The target was the bacterial SCP orthologue domain-containing protein from Actinomycetes.

Target sequence: MSRTPLSLALVNEQLAALGLPAHTGADESAELRRAAMDIVLACIETGKAEPPRPVVKGAVRFLLDRLAELAPGRSVEVRVPPYAAVQCIDGPHHTRGTPPNVVEMDAAAWIALATGRLAWADAVADGRVRASGARADLSDHLPLPLEPLDGLPAGGDASETG

Starting minibinder sequence: MRFDSLRLEDDEYYYDIRYDPQFDQYLVWVYNKYTDDPDDNDLLVFPEEILADAPDDKIIKLIRKRL

All structures and outcomes here were computed, and none has been confirmed by experiment.

In trial 1, Q25E was predicted to be unfavorable for binding. Gln25, on the binder's third strand, had hydrogen-bonded to the target's Glu104 and Arg130. Glutamate formed a salt bridge with Arg130 but also set a negative charge beside Glu104. A neutral amide can donate a hydrogen bond to an acid and accept one from an arginine, which probably suited this mixed pair better. The starting design remained the current lead.

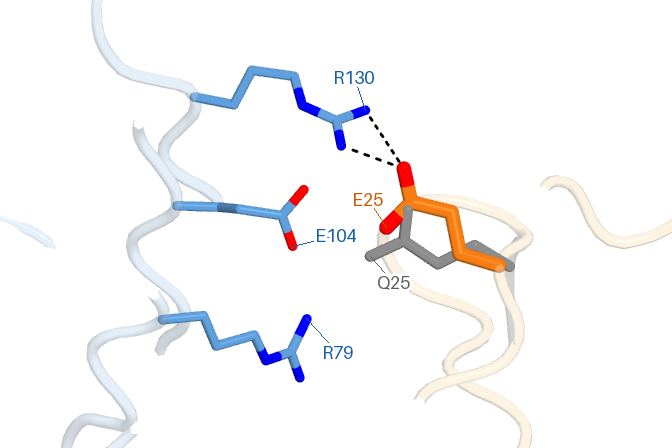
Q25E near the target's Arg79, Glu104 and Arg130, with the old side chain in gray, the new one in orange and target residues in blue. Here and below, any dashes link polar atoms that lie close in one sampled model; the text follows the consensus of the predictions, so the two can differ.

For trial 2, the computed outcome of D39E+D40N+N41M+L67M was a loss of binding. In the binder loop before the fourth strand, Glu39 reached the target's Arg33 for a salt bridge and lay against Arg61, though the backbone hydrogen bond to Arg61 was gone. Asn40 gave up the aspartate's salt bridge with target Lys57, while Met41 kept the backbone bond to that lysine. At the binder's C-terminus, Met67 settled against target Arg3. With gains and losses mixed, no single replacement could be blamed, and the set was dropped.

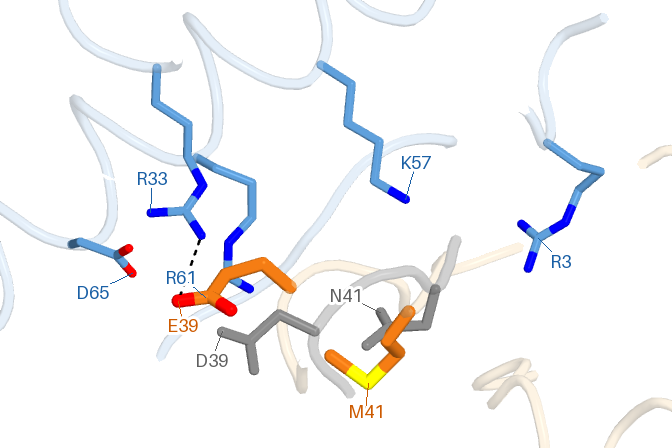
D39E and N41M with the target's Arg3, Arg33, Lys57, Arg61 and Asp65.

The Y13M+L27M+D37A+D42Y variant of trial 3 was predicted to bind less tightly than the current lead. The methionines preserved the old packing, binder position 13 against target Arg3 and position 27 against target Arg79, and Ala37 lost only a glancing contact. On the binder's fourth strand, however, Asp42 had paired with the target's Arg3 and Lys57, whereas tyrosine merely rested on Lys57. The neighboring Asp40 also lost its salt bridge. Removing acid from this basic patch was a plausible cause, though it was not tested separately here.

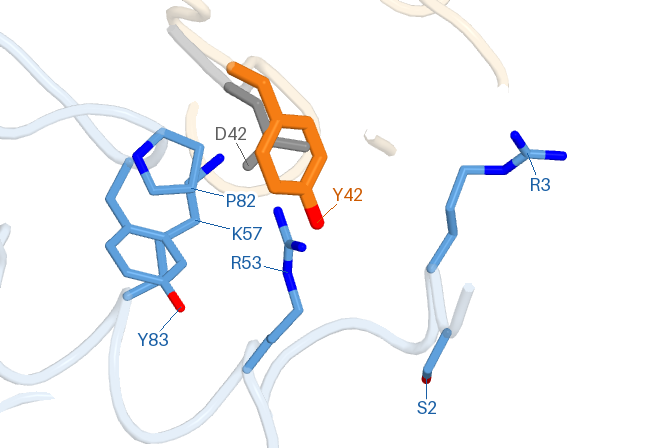
D42Y among the target's Ser2, Arg3, Arg53, Lys57, Pro82 and Tyr83.

In trial 4, the model said Y13D+R18Q+W29F+N41D greatly weakened the interface. Binder Asp13 gained a salt bridge with target Arg3, Asp41 kept the backbone bond to target Lys57, and position 29 had no lasting target contact either way. On the binder's second strand, Gln18 could not reproduce the salt bridge from Arg18 to target Glu77, and binder Asp40 let go of Lys57. Losing the Glu77 pairing may have mattered, as may disturbing the binder's own sheet. Adding acids did not make up for whatever was lost.

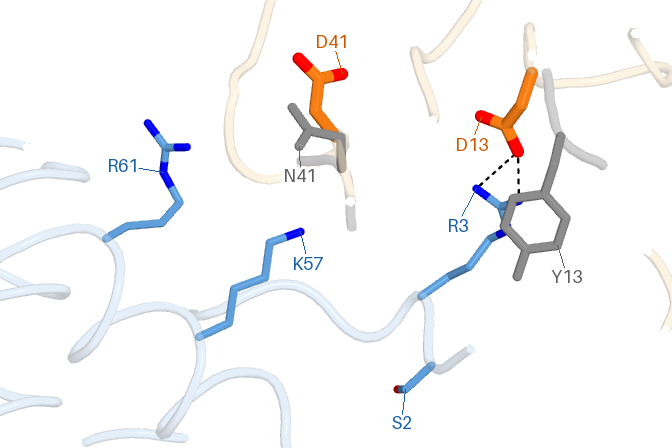
N41D and Y13D with the target's Ser2, Arg3, Lys57 and Arg61.

Had the binder taken on D20K, the replacement in trial 5, the expected result would have been a large loss of binding. Asp20, on the binder's second strand, had formed a salt bridge with target Arg79. Lysine put a positive charge against that same arginine. The disturbance also spread: binder Gln25 lost its hydrogen bond to target Arg130, and binder Leu43 slid off Arg79 toward Ala85. Since this replacement stood alone, it was good evidence that the aspartate's charge pairing mattered, despite its closeness to the target's acidic Glu104.

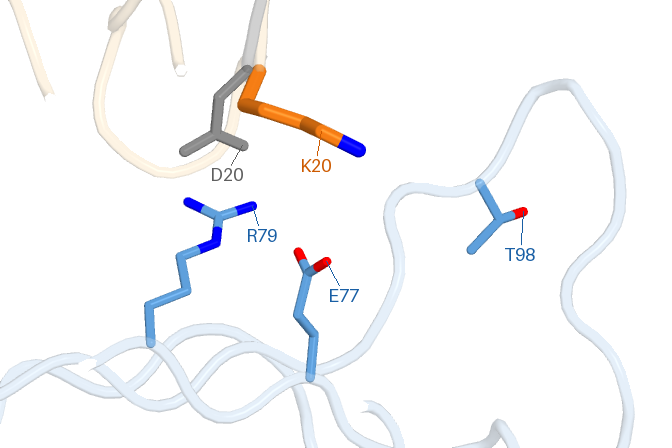
D20K beside the target's Glu77, Arg79 and Thr98.

In trial 6, D40E probably left the binder holding the target about as tightly as before, going by the prediction. The longer acid in this binder loop lost the salt bridge to target Lys57 and only grazed that residue and Pro5. Meanwhile, the backbone of binder Asp39 picked up a hydrogen bond to Lys57. Either the new bond compensated or the salt bridge from position 40 had been worth little. With nothing gained, Asp40 stayed.

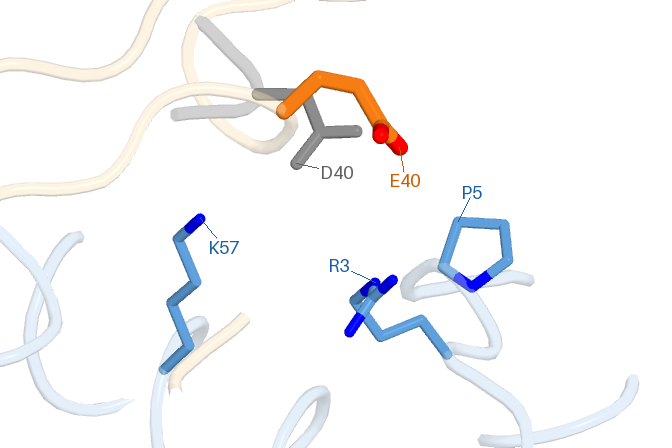
D40E near the target's Arg3, Pro5 and Lys57.

Q25Y, in trial 7, was predicted to be strongly unfavorable for binding. The binder's new tyrosine hydrogen-bonded to the target's Arg79 and Glu104 and lay against Glu104, but it no longer bonded to Arg130. A salt bridge appearing elsewhere, between binder Asp39 and target Arg61, did not rescue it. Together with Q25E, this suggested that the site favored a modest, neutral side chain able to link Glu104 and Arg130, although the contacts alone did not explain so large a drop.

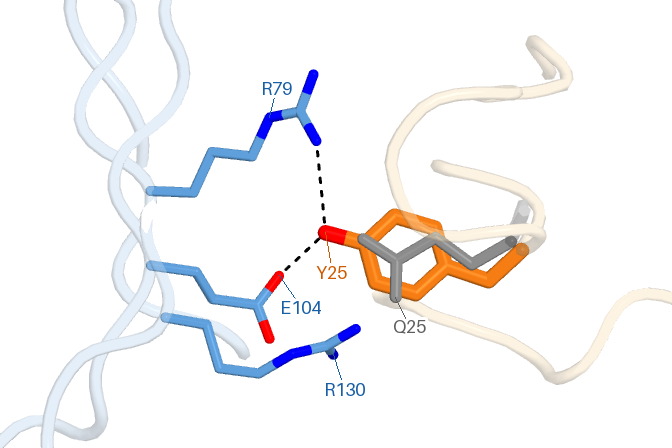
Q25Y with the target's Arg79, Glu104 and Arg130.

The modelled outcome of D42I in trial 8 was a loss of binding. Isoleucine could not form the aspartate's salt bridges with the target's Arg3 and Lys57, and it only brushed Lys57 and Pro82. Binder Tyr13 also came away from Arg3, and binder Asp40 from Lys57. This trial isolated position 42, and it suggested that the acid there both matched the local positive charge and held those flexible target side chains where other binder residues could reach them.

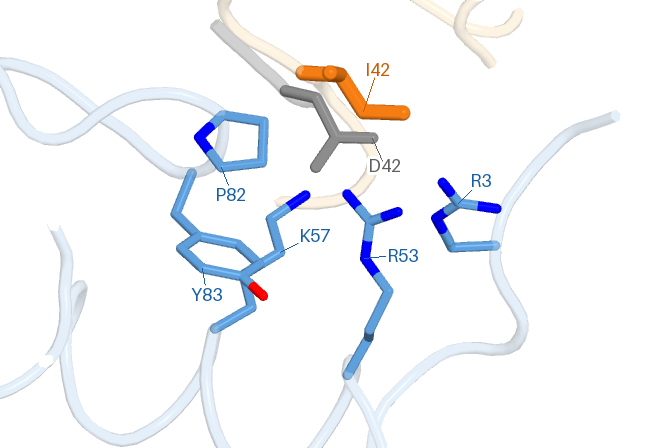
D42I among the target's Arg3, Arg53, Lys57, Pro82 and Tyr83.

The V30W variant in trial 9 was predicted to bind far less tightly than the current lead. Val30, on the binder's third strand, had made no persistent contact with the target. Tryptophan reached target Arg3, but binder Tyr13 lost its place against that arginine, Asp40 lost target Lys57, and Leu44 lifted off target Pro82. Binder Asp39 did gain a salt bridge with target Arg61. The bulky ring appeared to crowd its neighbors, displacing established contacts to make its own.

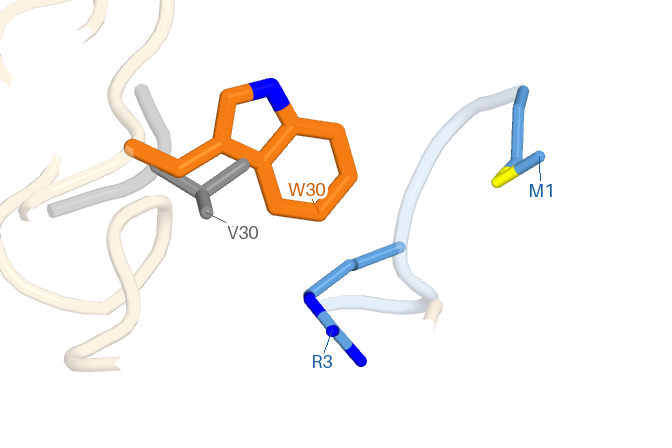
V30W next to the target's Met1 and Arg3.

For trial 10, the model said Y13F+D37S+D42E+V45A weakened the interface sharply. Binder Phe13 scarcely reached target Arg3, Ser37 had no regular contact, and Ala45 still sat against target Pro81. Glu42 kept a salt bridge to target Lys57 but exchanged Arg3 for Arg53. Elsewhere in the binder, Asp39 gained bonds to the target's Lys57 and Arg61, while Asp40 lost Lys57 and Leu43 lost Ala84. A looser hold on Arg3 may have contributed, but these fairly conservative replacements offered no clear explanation for the size of the effect.

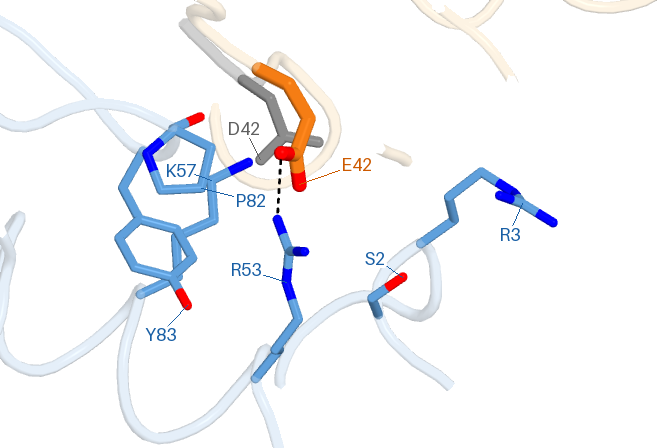
D42E with the target's Ser2, Arg3, Arg53, Lys57, Pro82 and Tyr83.

Had the binder adopted Y13N+R18A+Q25D+D42E, as in trial 11, the predicted result would have been a severe loss of binding. Asn13 and Ala18 fell out of contact, giving up the packing on target Arg3 and the salt bridge with target Glu77. Asp25 paired with target Arg130 but no longer bonded to Glu104, and binder Phe23 also left Glu104. This time Glu42 paired with the target's Arg3 and Arg53, leaving Lys57. The change at position 25 echoed Q25E, but too much moved at once to assign the damage.

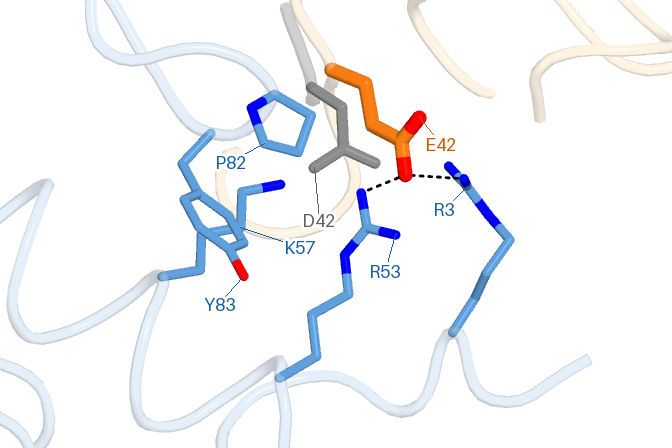
D42E with the target's Arg3, Arg53, Lys57, Pro82 and Tyr83.

According to the prediction for trial 12, Q22F probably left binding about as tight as it had been. Gln22, in the loop between the binder's second and third strands, had hydrogen-bonded to the backbone of target Pro100 and rested on Val102 and Ser132. Phenylalanine gave up the hydrogen bond but spread over Thr98, Pro100, Val102 and Ser132. Broader packing seemed to offset the lost polar contact, so the site evidently had room for a ring. The current lead kept its glutamine.

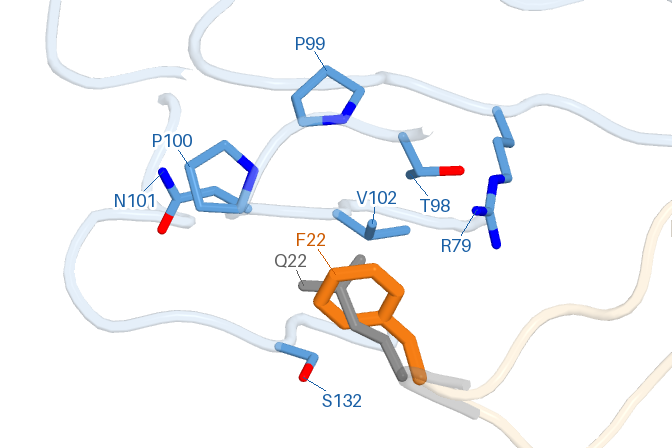
Q22F with the target's Arg79, Thr98, Pro99, Pro100, Val102 and Ser132.

In trial 13, Y13M+Q22E+D40N+D42N was predicted to be highly unfavorable for binding. The model could not place this variant on the target with confidence, so its contacts could not be read. The replacements removed the binder acids that had faced the target's Arg3 and Lys57, changed the tyrosine that had rested on Arg3, and put a charge at position 22. Neutralizing Asp42 was a reasonable suspect given D42I, but that remained an inference.

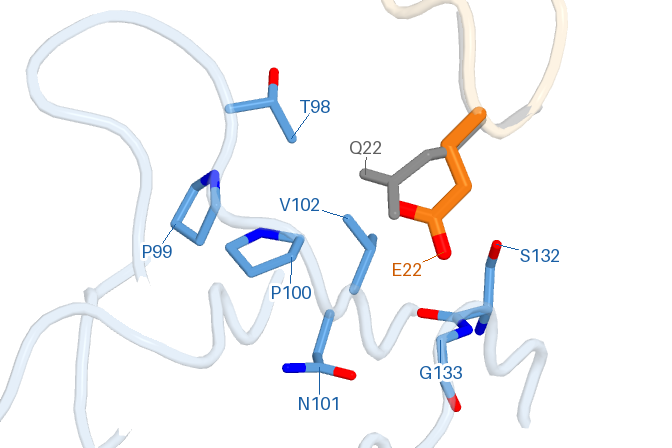
Q22E, overlaid on the earlier design's pose, near the target's Thr98, Pro99, Pro100, Val102 and Ser132.

The predicted outcome of Q22R in trial 14 was a loss of binding. The binder's arginine lay along the target's Thr98, Val102 and Ser132, and its hydrogen bond went to the backbone of Pro99 in place of Pro100. Those contacts looked reasonable and did not account for the result. Since neutral glutamine and phenylalanine had fared alike, one possibility was that a long, charged side chain paid for partial burial here without finding an acidic partner.

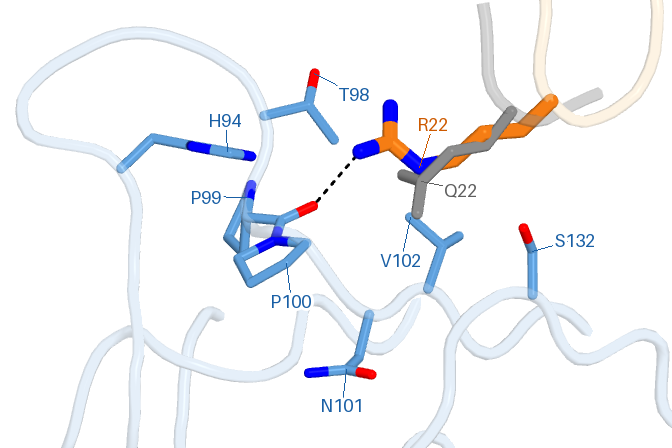
Q22R with the target's His94, Thr98, Pro99, Pro100, Val102 and Ser132.

Trial 15's F23Y+D37E+L43N+L67R variant was expected to bind much less tightly than the current lead, and no reliable bound arrangement emerged. In the current lead, binder Phe23 covered the target's Val102, Glu104 and the stretch from Arg130 to Ser132. Binder Leu43 packed against target Arg79 and Ala84 while pairing backbone to backbone with Pro82. Making these positions more polar may have spoiled that packing, and binder Arg67 may have repelled target Arg3. These possibilities could not be separated.

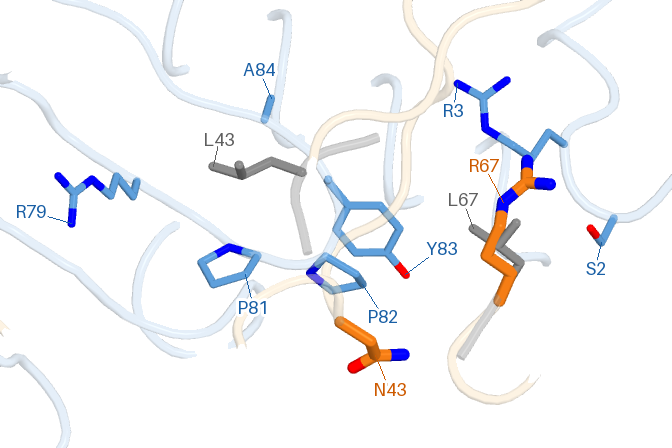
L43N and L67R, overlaid on the earlier design's pose, with the target's Ser2, Arg3, Arg79, Pro82 and Ala84.

In trial 16, the model said D40Q+L44K+V45A+L67I badly weakened the interface, and it again found no dependable way to seat the binder. Leu44 and Val45, on the binder's fourth strand, had rested on the target's Pro82 and Pro81, respectively. Lysine put a positive charge on a nonpolar contact near a basic region, and alanine offered less surface for packing. Gln40 also removed an acid facing target Lys57. Any of these could have contributed.

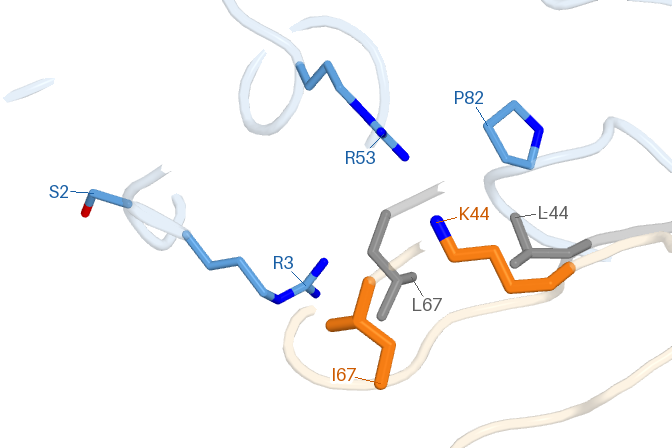
L67I and L44K near the target's Ser2, Arg3, Arg53 and Pro82.

Had the binder taken on L43V, the replacement in trial 17, the computed result would have been an improvement in binding. Valine preserved the backbone hydrogen bond to target Pro82 and the contact with Ala84, left Arg79, and settled against Ala85. Its branching at the beta carbon favors a strand conformation, so it may have steadied the binder's fourth strand while fitting the small alanines more snugly. L43V was carried forward, and this variant became the current lead.

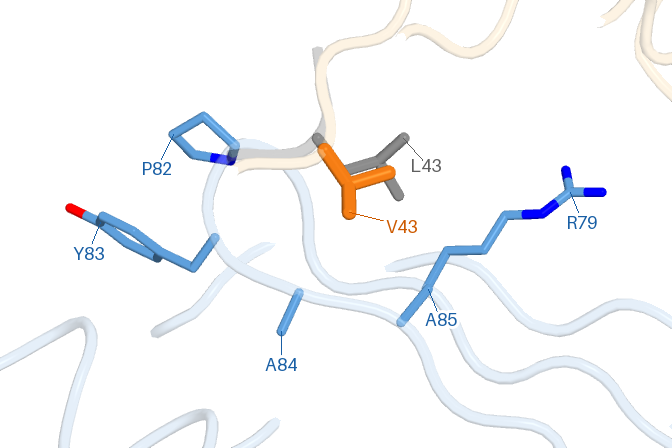
L43V with the target's Arg79, Pro82, Tyr83, Ala84 and Ala85.

In trial 18, Q25K+N41Y+D42V+L67W probably left the binder holding less tightly than the new current lead, in the model's estimate. Binder Tyr41 added packing on the target's Arg61 and Ala84 and hydrogen bonds to Arg61 and the Ala85 backbone, and Trp67 lay against target Arg3. However, Lys25 paired with target Glu104 at the price of facing Arg130, and Val42 lost the aspartate's salt bridges. Binder Val43 and Leu44 also slipped off target Ala85 and Pro82. The earlier single replacements made positions 25 and 42 likely liabilities, and the set was not kept.

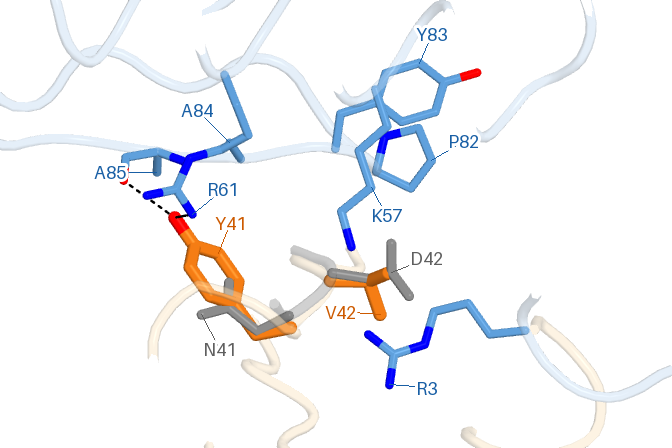
N41Y and D42V with the target's Arg3, Lys57, Arg61, Pro82, Ala84 and Ala85.

In trial 19, Q22H+N32D+Y34A+D39E was predicted to be favorable for binding. Binder His22 covered the same target residues that phenylalanine had, while also hydrogen-bonding to Ser132 and the Pro99 backbone. Asp32, on the binder's third strand, made a new salt bridge with target Arg3, and position 34 stayed clear of the target. Glu39 retained the bonds to target Arg61 and extended to Arg33, though it approached the acidic Asp65. Binder Arg18 also gained contact with target Gly97 and Thr98. Combining ring packing with polar bonds and matching more basic residues plausibly helped, but no replacement could be credited alone, and D39E had also belonged to the weaker set in trial 2. The whole set was carried forward.

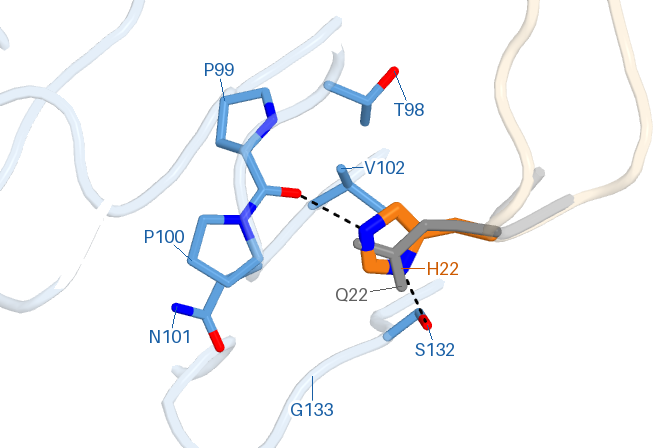
Q22H with the target's Thr98, Pro99, Pro100, Asn101, Val102, Ser132 and Gly133.

The best design overall was therefore the starting binder with Q22H+N32D+Y34A+D39E+L43V, which had a confidently modelled interface and was predicted to bind better than the start.

Final sequence: MRFDSLRLEDDEYYYDIRYDPHFDQYLVWVYDKATDDPEDNDVLVFPEEILADAPDDKIIKLIRKRL

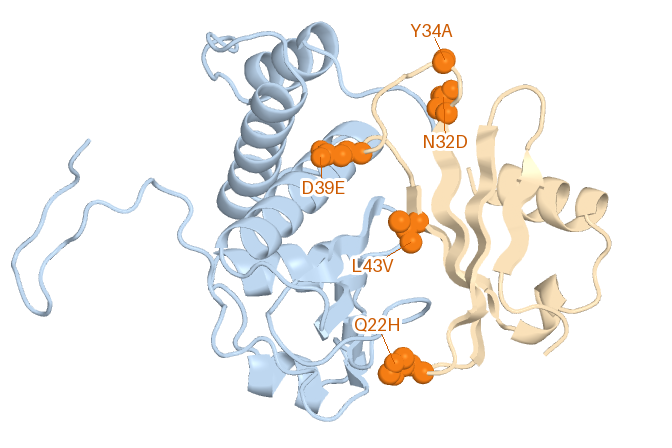
The whole final complex, with the target in pale blue, the binder in pale orange and the side chains that differ from the start as orange spheres.

For this target, the predictions favored acids facing its basic surface. The best evidence was for binder Asp20 against target Arg79 and binder Asp42 against the patch of Arg3, Arg53 and Lys57. Binder Asp32 and Glu39 extended that pattern to the target's Arg3, Arg33 and Arg61, though only as part of a combination, and position 40 accepted either acid. Binder position 25 did best with neutral glutamine between target Glu104 and Arg130, and binder Arg18 supplied a partner for target Glu77.

For packing, the predictions favored a compact valine at binder position 43, with its backbone bonded to target Pro82, and the best design retained nonpolar Leu44 and Val45 over the target's prolines. It also kept Phe23 against target Val102 and its neighbors, while binder position 22 accommodated a ring, histidine in the best design. The choices to avoid, on these predictions, were a positive charge at binder position 20 or 22, a nonpolar residue at 42, a charged or bulky aromatic residue at 25, and tryptophan at 30.